Designing an antibody against a PepSY domain from Roseivivax

How can an antibody settle onto a surface crowded with charge? This site on a PepSY domain-containing protein from Roseivivax mixes aspartates, glutamates and arginines with small nonpolar patches. Burying a charged group strips away its water, a cost the new interface has to repay. Every structure and binding outcome here is computed, and none has been measured.

The target sequence is MTRSALAALLAALCPVPASAQQDASRPETGRADIVRIMDVLAGIRCEIAPDDIEPTRSGYALHDVLCPDGRYEIVLDDSLQITDRRRQ

The starting antibody Fv is VH: EVHLVESGGALVKPGGSLKLSCAASGFIFSITKLSWVRQTPDKRLEWVATIRAGGENTYYPDSVKGQFTISRDNAKNTLYLQMSSLKSEDTAMYYCSIRQFGGKDYWGQGTSVTVSS VL: DVLMTQTPLSLPVSLGDQASISCKSSQSLKGSDGKRGLEWYLQKPGQSPKLLVYKVSDRESGVPDRFSGSGSGTDFTLKISRVEAEDLGTYYCFQKALRPRAFGGGTKLEIK

Structure prediction before any mutation:
Amino acid sequence: MTRSALAALLAALCPVPASAQQDASRPETGRADIVRIMDVLAGIRCEIAPDDIEPTRSGYALHDVLCPDGRYEIVLDDSLQITDRRRQ
Amino acid sequence: EVHLVESGGALVKPGGSLKLSCAASGFIFSITKLSWVRQTPDKRLEWVATIRAGGENTYYPDSVKGQFTISRDNAKNTLYLQMSSLKSEDTAMYYCSIRQFGGKDYWGQGTSVTVSS
Amino acid sequence: DVLMTQTPLSLPVSLGDQASISCKSSQSLKGSDGKRGLEWYLQKPGQSPKLLVYKVSDRESGVPDRFSGSGSGTDFTLKISRVEAEDLGTYYCFQKALRPRAFGGGTKLEIK
Repeated sequence: MTRSALAALLAALCPVPASAQQDASRPETGRADIVRIMDVLAGIRCEIAPDDIEPTRSGYALHDVLCPDGRYEIVLDDSLQITDRRRQ
Repeated sequence: EVHLVESGGALVKPGGSLKLSCAASGFIFSITKLSWVRQTPDKRLEWVATIRAGGENTYYPDSVKGQFTISRDNAKNTLYLQMSSLKSEDTAMYYCSIRQFGGKDYWGQGTSVTVSS
Repeated sequence: DVLMTQTPLSLPVSLGDQASISCKSSQSLKGSDGKRGLEWYLQKPGQSPKLLVYKVSDRESGVPDRFSGSGSGTDFTLKISRVEAEDLGTYYCFQKALRPRAFGGGTKLEIK
């Protein structure tokens, strides 16, 4: 086998890019994740509807979050920590 | 397996009142945001009300604010729309609708409201 | 309020044709990061409306790849690369990026 055949074989042996595995292993929001996210927001007296929870590659985007002082767009990381908060 | 069934549509005179119902099954009703959308005879669609899970937070466009009241009974898995002071422009097919987690969208078959002298 | 203007109002086609439907908003919907707020619905005769495309370009489960959405800001387009009989009906764009949320006036896709 030539050096080119070995390189082609190595490329075939690494067909799954890290980004594809990260995307495939990115947990879909299930019932338990929905409940945990709603509990996090309840801790700061905010409320969200489940259909406003959007999974992202690095966590969650939370839309139309109702808080006592207004409505927010909130970003959570994979550990459900608030990393950004923008008033609408 | 999600089912939404509207009822209560009728012929009413201008100035009259009507209460619509939407019986729901196949999902966790108590945490789901619920909406009413109407379709007028010219086929235009208009969102007319949304209610959040707790039942206390409701939203309306200016066209029906103060005229329509959305409510829910989580024990009966039922959504309501109380309509008052009805006018000819309120003539429409009224749908209840939900969006579940993951973007899945469901509408009922609608109930017909006609406001005519 | 945000006005959503669809053109054409009626789009007669032959089966197998390409079709293109335009939706323009009176205010910007924040295209790149705000894609979530623009959707397309199809209402087939005798049925309630059904979600076809969300986030401008994402097809709902079961929607064929001959449907494609595009656009940003104020200008959005739905294309059907090869119209089939099951595609006939009325198409609506819908925005939920700005309050109040609003539908477009509809485009009827019908046989010539």

Residues are numbered sequentially along each chain. Those marked heavy or light belong to the antibody. Each variant is compared with the current lead, initially the starting design.

What does heavy p.Ile28Leu/p.Ile31Leu/p.Tyr59Lys with light p.Arg99Glu do? Heavy Ile28 has no steady partner, heavy Ile31 meets target Pro50, and heavy Tyr59 hydrogen-bonds to target Arg71. Light Arg99 pairs with target Asp64 beside Arg71. The variant comes out behind in the prediction. The leucines reach target Leu9 and Met1, while heavy Lys59 pairs with Asp64 but sits near the like-charged Arg71. Light Glu99 finds no partner, and heavy Lys33 loses target Asp51. Several lost contacts may share the blame.

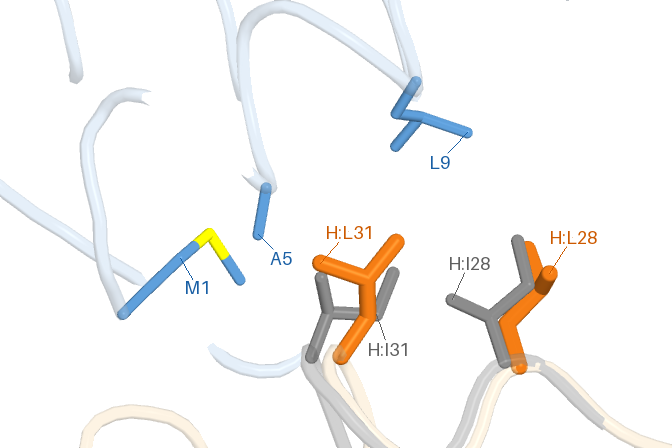
Heavy p.Ile28Leu/p.Ile31Leu is overlaid near target Met1, Ala5 and Leu9, with old side chains gray, new ones orange and target residues blue. Here and below, any dashes link polar atoms that lie close in one sampled model; only those that persist from model to model count as bonds in the text.

How does heavy p.Lys33His/p.Tyr59Glu/p.Phe101Leu fare? Heavy Lys33 forms salt bridges with target Asp51 and Asp52, Tyr59 contacts target Arg71, and Phe101 in CDR-H3 rests against target Ile34 and Pro55. Predicted binding is far worse, with no reliable placement on the target. A positive charge and two large rings go together, so the cause stays open.

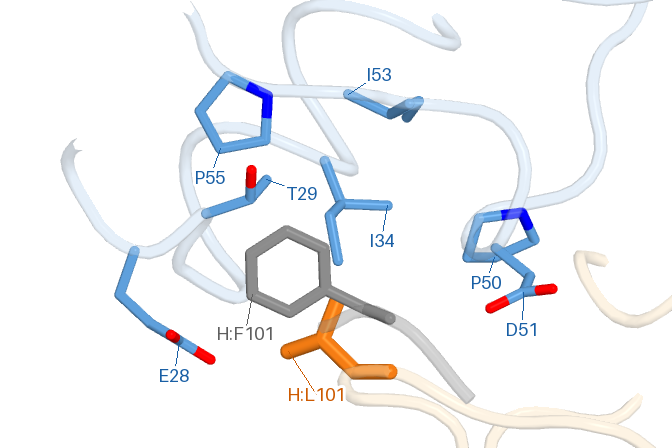
Heavy p.Phe101Leu is shown near target Ile34, Pro50 and Pro55.

What about heavy p.Lys33Ile alone? This CDR-H1 lysine lies against target Ala49 while pairing with the two aspartates. The calculation strongly disfavors the mutation and yields no dependable complex. Isoleucine offers hydrocarbon but no charge, which suggests that this acidic spot needs a positive partner.

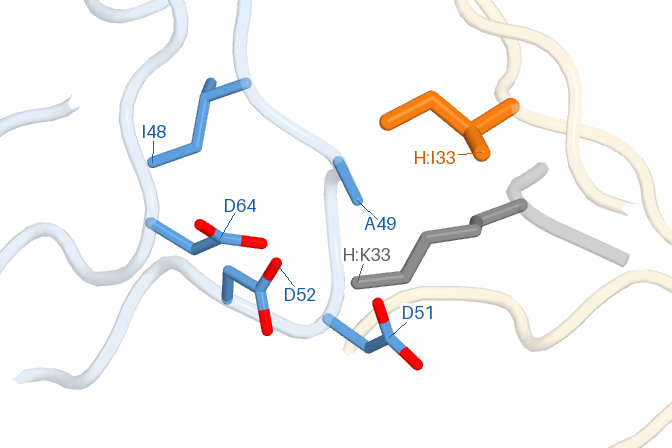
Heavy p.Lys33Ile is shown with target Ala49, Asp51, Asp52 and Asp64.

What follows from heavy p.Ile28Gly/p.Arg52Ser/p.Arg99Lys with light p.Arg99Lys? Heavy Ile28 lacks a stable contact, heavy Arg52 bridges target Glu47 and Asp64, and heavy Arg99 touches target Asp51. Light Arg99 also pairs with Asp64. The result is a large predicted loss, and the binding geometry becomes uncertain. The lysines preserve charge, so the serine is a natural suspect, although it is not tested alone.

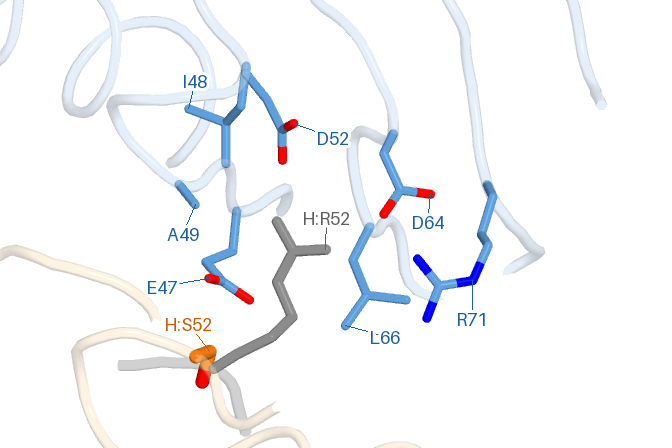
Heavy p.Arg52Ser is laid onto the earlier pose near target Glu47, Asp64 and Arg71.

What is the effect of light p.Arg36Ala? The arginine, in CDR-L1, leans against target His63. This variant scores far below the current lead and has no trustworthy docked arrangement. That one contact hardly explains so large a change. The arginine may also support its loop or offset nearby acids.

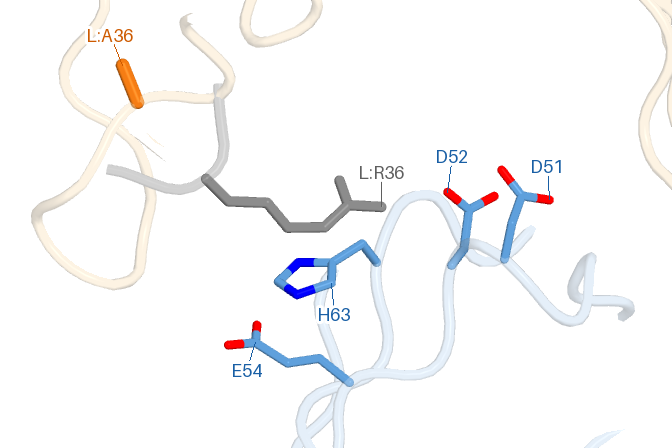
Light p.Arg36Ala is laid onto the earlier pose near target Asp52 and His63.

And if heavy p.Ala53Tyr/p.Asn57Trp accompanies light p.Arg36Ala? In CDR-H2, heavy Ala53 grazes target Glu47 and Asn57 meets target Leu66, while light Arg36 contacts His63. The variant falls far behind in the prediction, without a settled position. The light mutation does that by itself, so we learn only that the added rings do not rescue it.

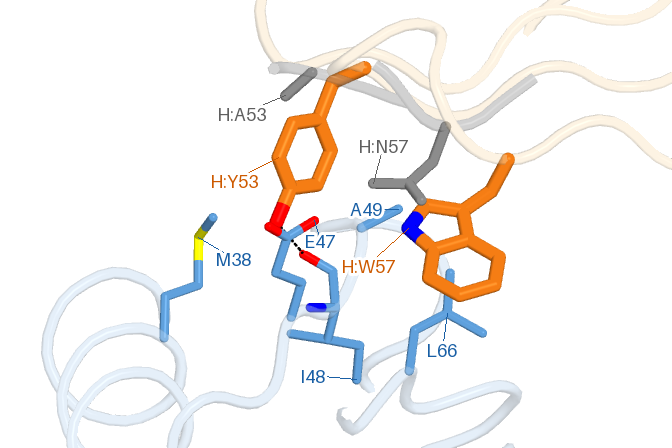
Heavy p.Ala53Tyr/p.Asn57Trp is shown near target Glu47, Ala49 and Leu66.

Where does heavy p.Ile31Phe/p.Ala53Val/p.Gln100Glu/p.Phe101Ile lead? Heavy Ile31 touches target Pro50, and Phe101 covers target Ile34 and Pro55. Heavy Ala53 and Gln100 only brush target Glu47 and Asp51, respectively. The variant is predicted to bind much worse, and its placement is unresolved. Reshaping both nonpolar contacts may spoil the fit, but no mutation can be singled out.

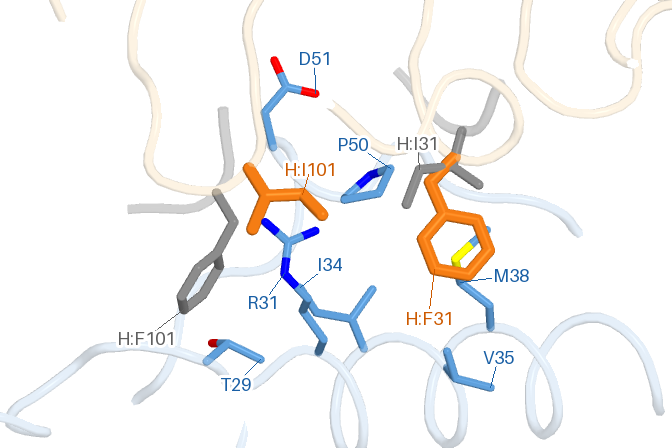
Heavy p.Ile31Phe/p.Phe101Ile is shown near target Ile34, Met38 and Pro50.

How does heavy p.Phe101Trp compare? It enlarges the ring that sits against target Ile34 and Pro55. The prediction is about level, and the current lead stays. Tryptophan keeps Ile34 and trades Pro55 for Pro50, suggesting that the patch accepts different aromatic shapes without rewarding extra size.

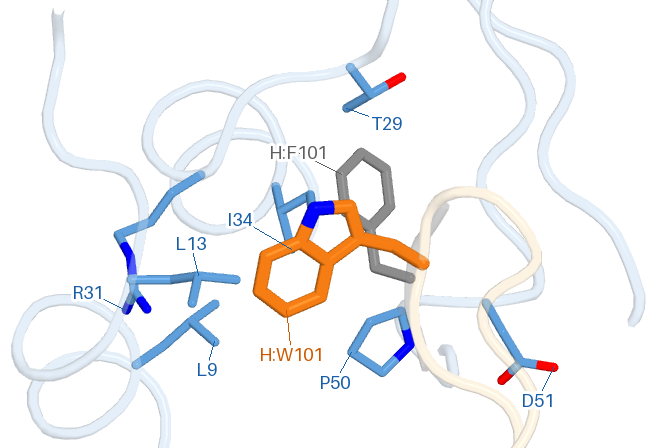
Heavy p.Phe101Trp is overlaid near target Arg31, Ile34 and Pro50.

What happens with heavy p.Ala53Gln? The alanine only just reaches target Glu47. The variant comes out ahead in the prediction and becomes the current lead. Glutamine lies along target Glu47 and Ala49 and hydrogen-bonds to the backbone of Ile48. Its length and amide tip probably let it use a polar group beyond alanine's reach. Elsewhere, light Asp33 gains a hydrogen bond to target His63, and heavy Lys33 loses its bridge to Asp51.

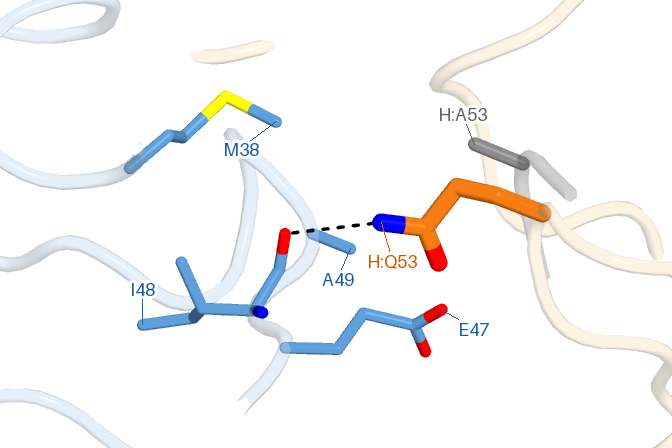
Heavy p.Ala53Gln is shown with target Met38, Glu47, Ile48 and Ala49.

What comes of heavy p.Ile31Thr/p.Arg52Leu/p.Arg99Tyr? Heavy Ile31 now contacts target Met38 and Pro50, Arg52 holds both the side chains and backbone of target Glu47 and Asp64, and Arg99 meets target Asp51. The calculation heavily disfavors this set and finds no convincing complex. Removing two positive charges from an acidic surface is a plausible cause, though the threonine may contribute.

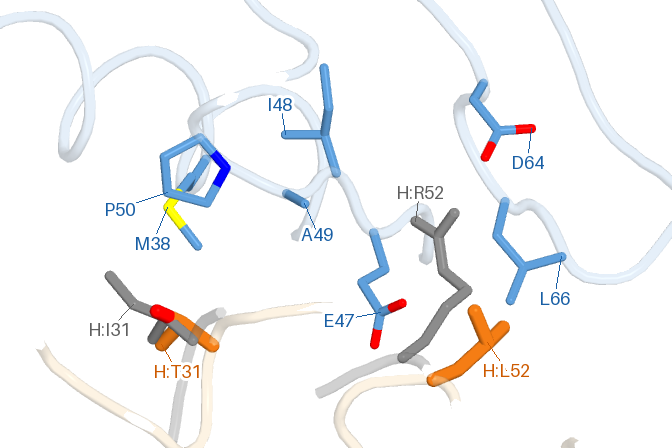
Heavy p.Ile31Thr/p.Arg52Leu is laid onto the earlier pose near target Glu47, Pro50 and Asp64.

How about heavy p.Gln53Tyr/p.Phe101Gly with light p.Ser32Leu? Heavy Gln53 bonds to the backbone of target Ile48, and heavy Phe101 spans target Ile34, Pro50, Ile53 and Pro55. Light Ser32 skims target Glu73 and Arg86. The predicted loss is large, with no clear docking position. Glycine would leave the nonpolar patch uncovered and tyrosine may not reproduce the amide's bond, but their effects cannot be separated.

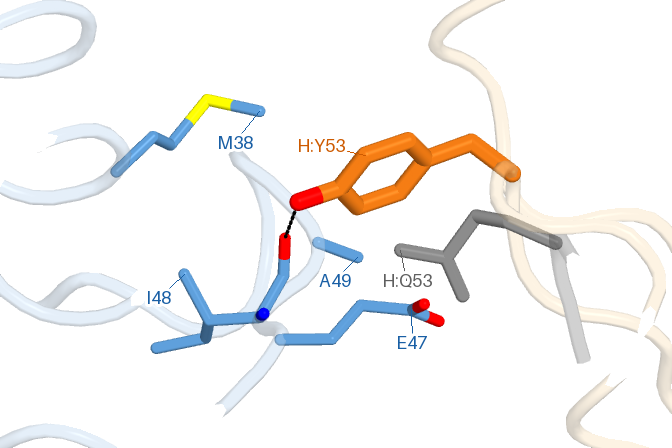
Heavy p.Gln53Tyr is shown with target Met38, Glu47, Ile48 and Ala49.

What does heavy p.Gly54Lys with light p.Lys55Arg/p.Asp58Arg bring? Heavy Gly54 lies at the edge of target Glu47. In CDR-L2, light Lys55 pairs with target Glu54, and Asp58 has no lasting contact. This variant is favored by the calculation, and all its mutations carry forward. Light Arg55 keeps the salt bridge and also rests against Glu54, while light Arg58 brushes target Asp23 and heavy Lys54 remains marginal. The antibody shifts, parting heavy Asn57 from target Leu66 and light Arg36 from target Asp52, a pairing it had acquired. With so little new contact, the benefit may come from overall charge complementarity.

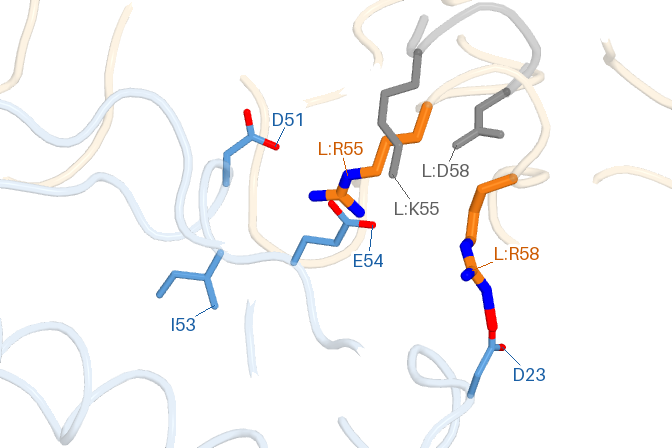
Light p.Lys55Arg/p.Asp58Arg is shown with target Asp23, Asp51, Ile53 and Glu54.

Now what of heavy p.Gln100Glu/p.Phe101Tyr with light p.Gly31Val/p.Arg99Asp? Heavy Gln100 currently touches target Leu13, heavy Phe101 covers the nonpolar patch, and light Gly31 has no regular partner. Light Arg99, in CDR-L3, pairs with target Asp64 but crowds target Arg71. The variant scores above the current lead and replaces it. Light Asp99 forms a salt bridge with Arg71, heavy Tyr101 keeps Ile34 and Pro50, heavy Glu100 grazes Pro50 and Asp51, and light Val31 stays out of contact. As the complex rearranges, heavy Arg99 gains a bridge to Asp51 and light Tyr54 hydrogen-bonds to target Glu28. Turning repulsion into attraction at Arg71 is a plausible but unisolated explanation. Glutamate at light 99 found no partner earlier, so length or context probably matters too.

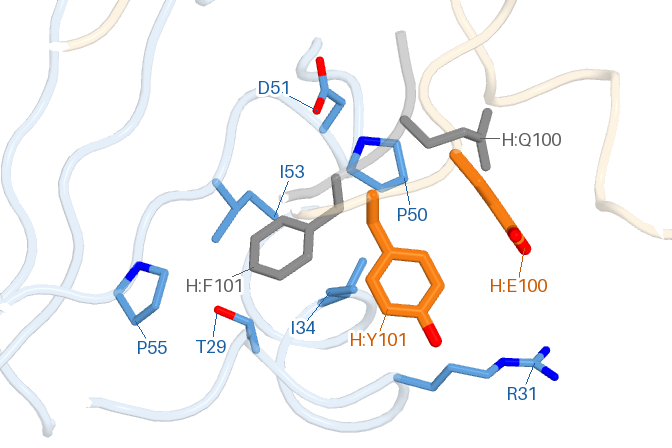
Heavy p.Gln100Glu/p.Phe101Tyr is shown near target Ile34, Pro50 and Asp51.

What difference does light p.Ser32Thr make? The serine now sits against target Glu73. Predicted binding is essentially unchanged, so the current lead keeps serine. Threonine retains that contact and reaches target Arg86, but the extra methyl group apparently adds little.

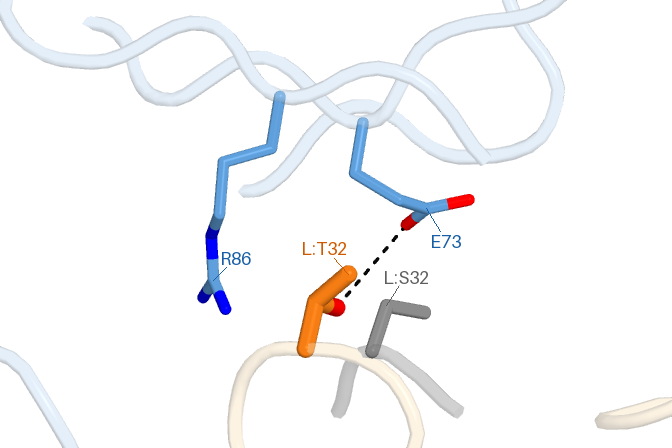
Light p.Ser32Thr is shown with target Glu73 and Arg86.

How does heavy p.Ile28Val/p.Tyr59Lys/p.Gly103Ala with light p.Asp99Tyr turn out? Heavy Ile28 and Gly103 lightly touch target Arg31 and Glu28, respectively. Heavy Tyr59 lies against target Arg71, which light Asp99 pairs with. The variant comes out far behind in the prediction. Heavy Val28 loses contact, heavy Ala103 still skims Glu28, and light Tyr99 only brushes target Asp64, although light Arg36 regains Asp52. Arg71 loses its acidic partner and faces heavy Lys59, a combination that likely explains much of the drop.

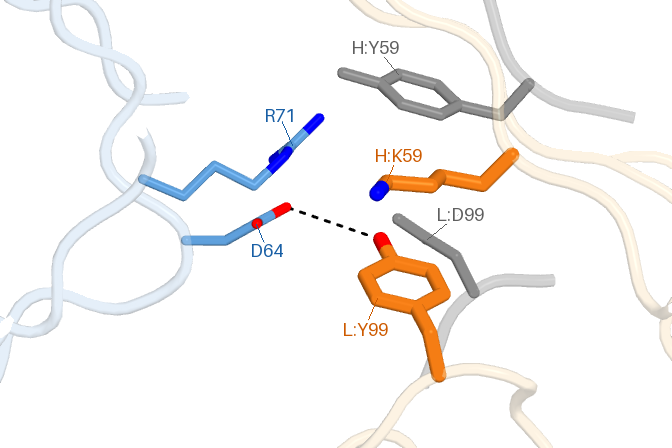
Heavy p.Tyr59Lys and light p.Asp99Tyr are shown with target Asp64 and Arg71.

What results from heavy p.Arg52Asp? The arginine forms salt bridges and backbone hydrogen bonds with target Glu47 and Asp64, and also touches Leu66. The mutation brings a large predicted loss and leaves no credible bound structure. A short acid would repel the groups that arginine joins. Serine and leucine here also belonged to strongly disfavored variants, consistent with a need for arginine's reach and charge.

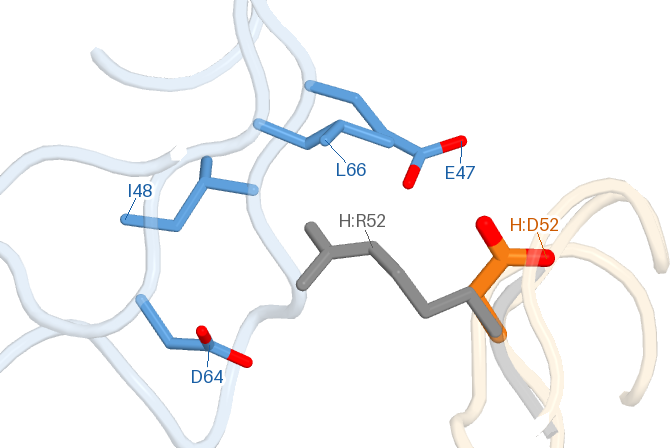
Heavy p.Arg52Asp is laid onto the earlier pose near target Glu47, Asp64 and Leu66.

And heavy p.Arg99Tyr by itself? This CDR-H3 arginine lies against target Asp51 and forms a salt bridge with it. The variant is predicted to bind far worse and cannot be placed with confidence. Tyrosine presumably cannot replace the charge pairing. Lysine here appeared only within a disfavored combination, so whether charge alone suffices is unknown.

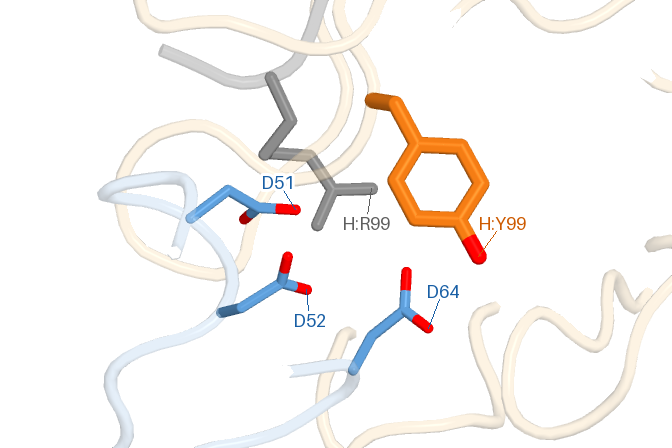
Heavy p.Arg99Tyr is laid onto the earlier pose near target Asp51, Asp52 and Asp64.

The best design overall carries heavy p.Ala53Gln/p.Gly54Lys/p.Gln100Glu/p.Phe101Tyr and light p.Gly31Val/p.Lys55Arg/p.Asp58Arg/p.Arg99Asp. It is predicted to bind far better than the start, with a confidently modelled interface.

Its sequence is VH: EVHLVESGGALVKPGGSLKLSCAASGFIFSITKLSWVRQTPDKRLEWVATIRQKGENTYYPDSVKGQFTISRDNAKNTLYLQMSSLKSEDTAMYYCSIREYGGKDYWGQGTSVTVSS VL: DVLMTQTPLSLPVSLGDQASISCKSSQSLKVSDGKRGLEWYLQKPGQSPKLLVYRVSRRESGVPDRFSGSGSGTDFTLKISRVEAEDLGTYYCFQKALDPRAFGGGTKLEIK

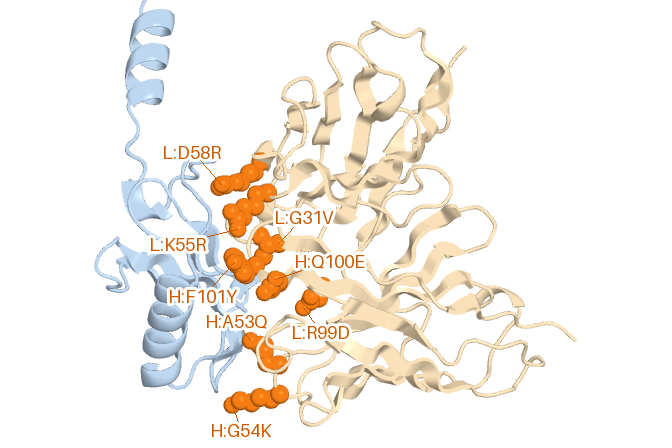
The final complex shows the target in pale blue, the antibody in pale orange and side chains that differ from the start as orange spheres.

The predictions favor positive side chains facing this target's acids. Heavy Lys33 meets target Asp52 and Asp64, heavy Arg52 holds Glu47 and Asp64, and heavy Arg99 and light Lys96 pair with Asp51. Light Arg55 and Arg58 converge on target Glu28 and bond to the target backbone, though neither was tested alone. Light Arg36, beside target His63, also appears important.

The remaining surface calls for other chemistry. The calculations favor glutamine at heavy 53 for the backbone of target Ile48, and aromatic rings are accommodated at heavy 101 over Ile34 and Pro50, beside heavy Ile31. Target Arg71 seems best served by aspartate at light 99 and tyrosine at heavy 59. The predictions argue against removing the positive charges at heavy 33, 52 and 99 or light 36. More tentatively, they discourage dropping the ring at heavy 101 or placing positive charge beside Arg71.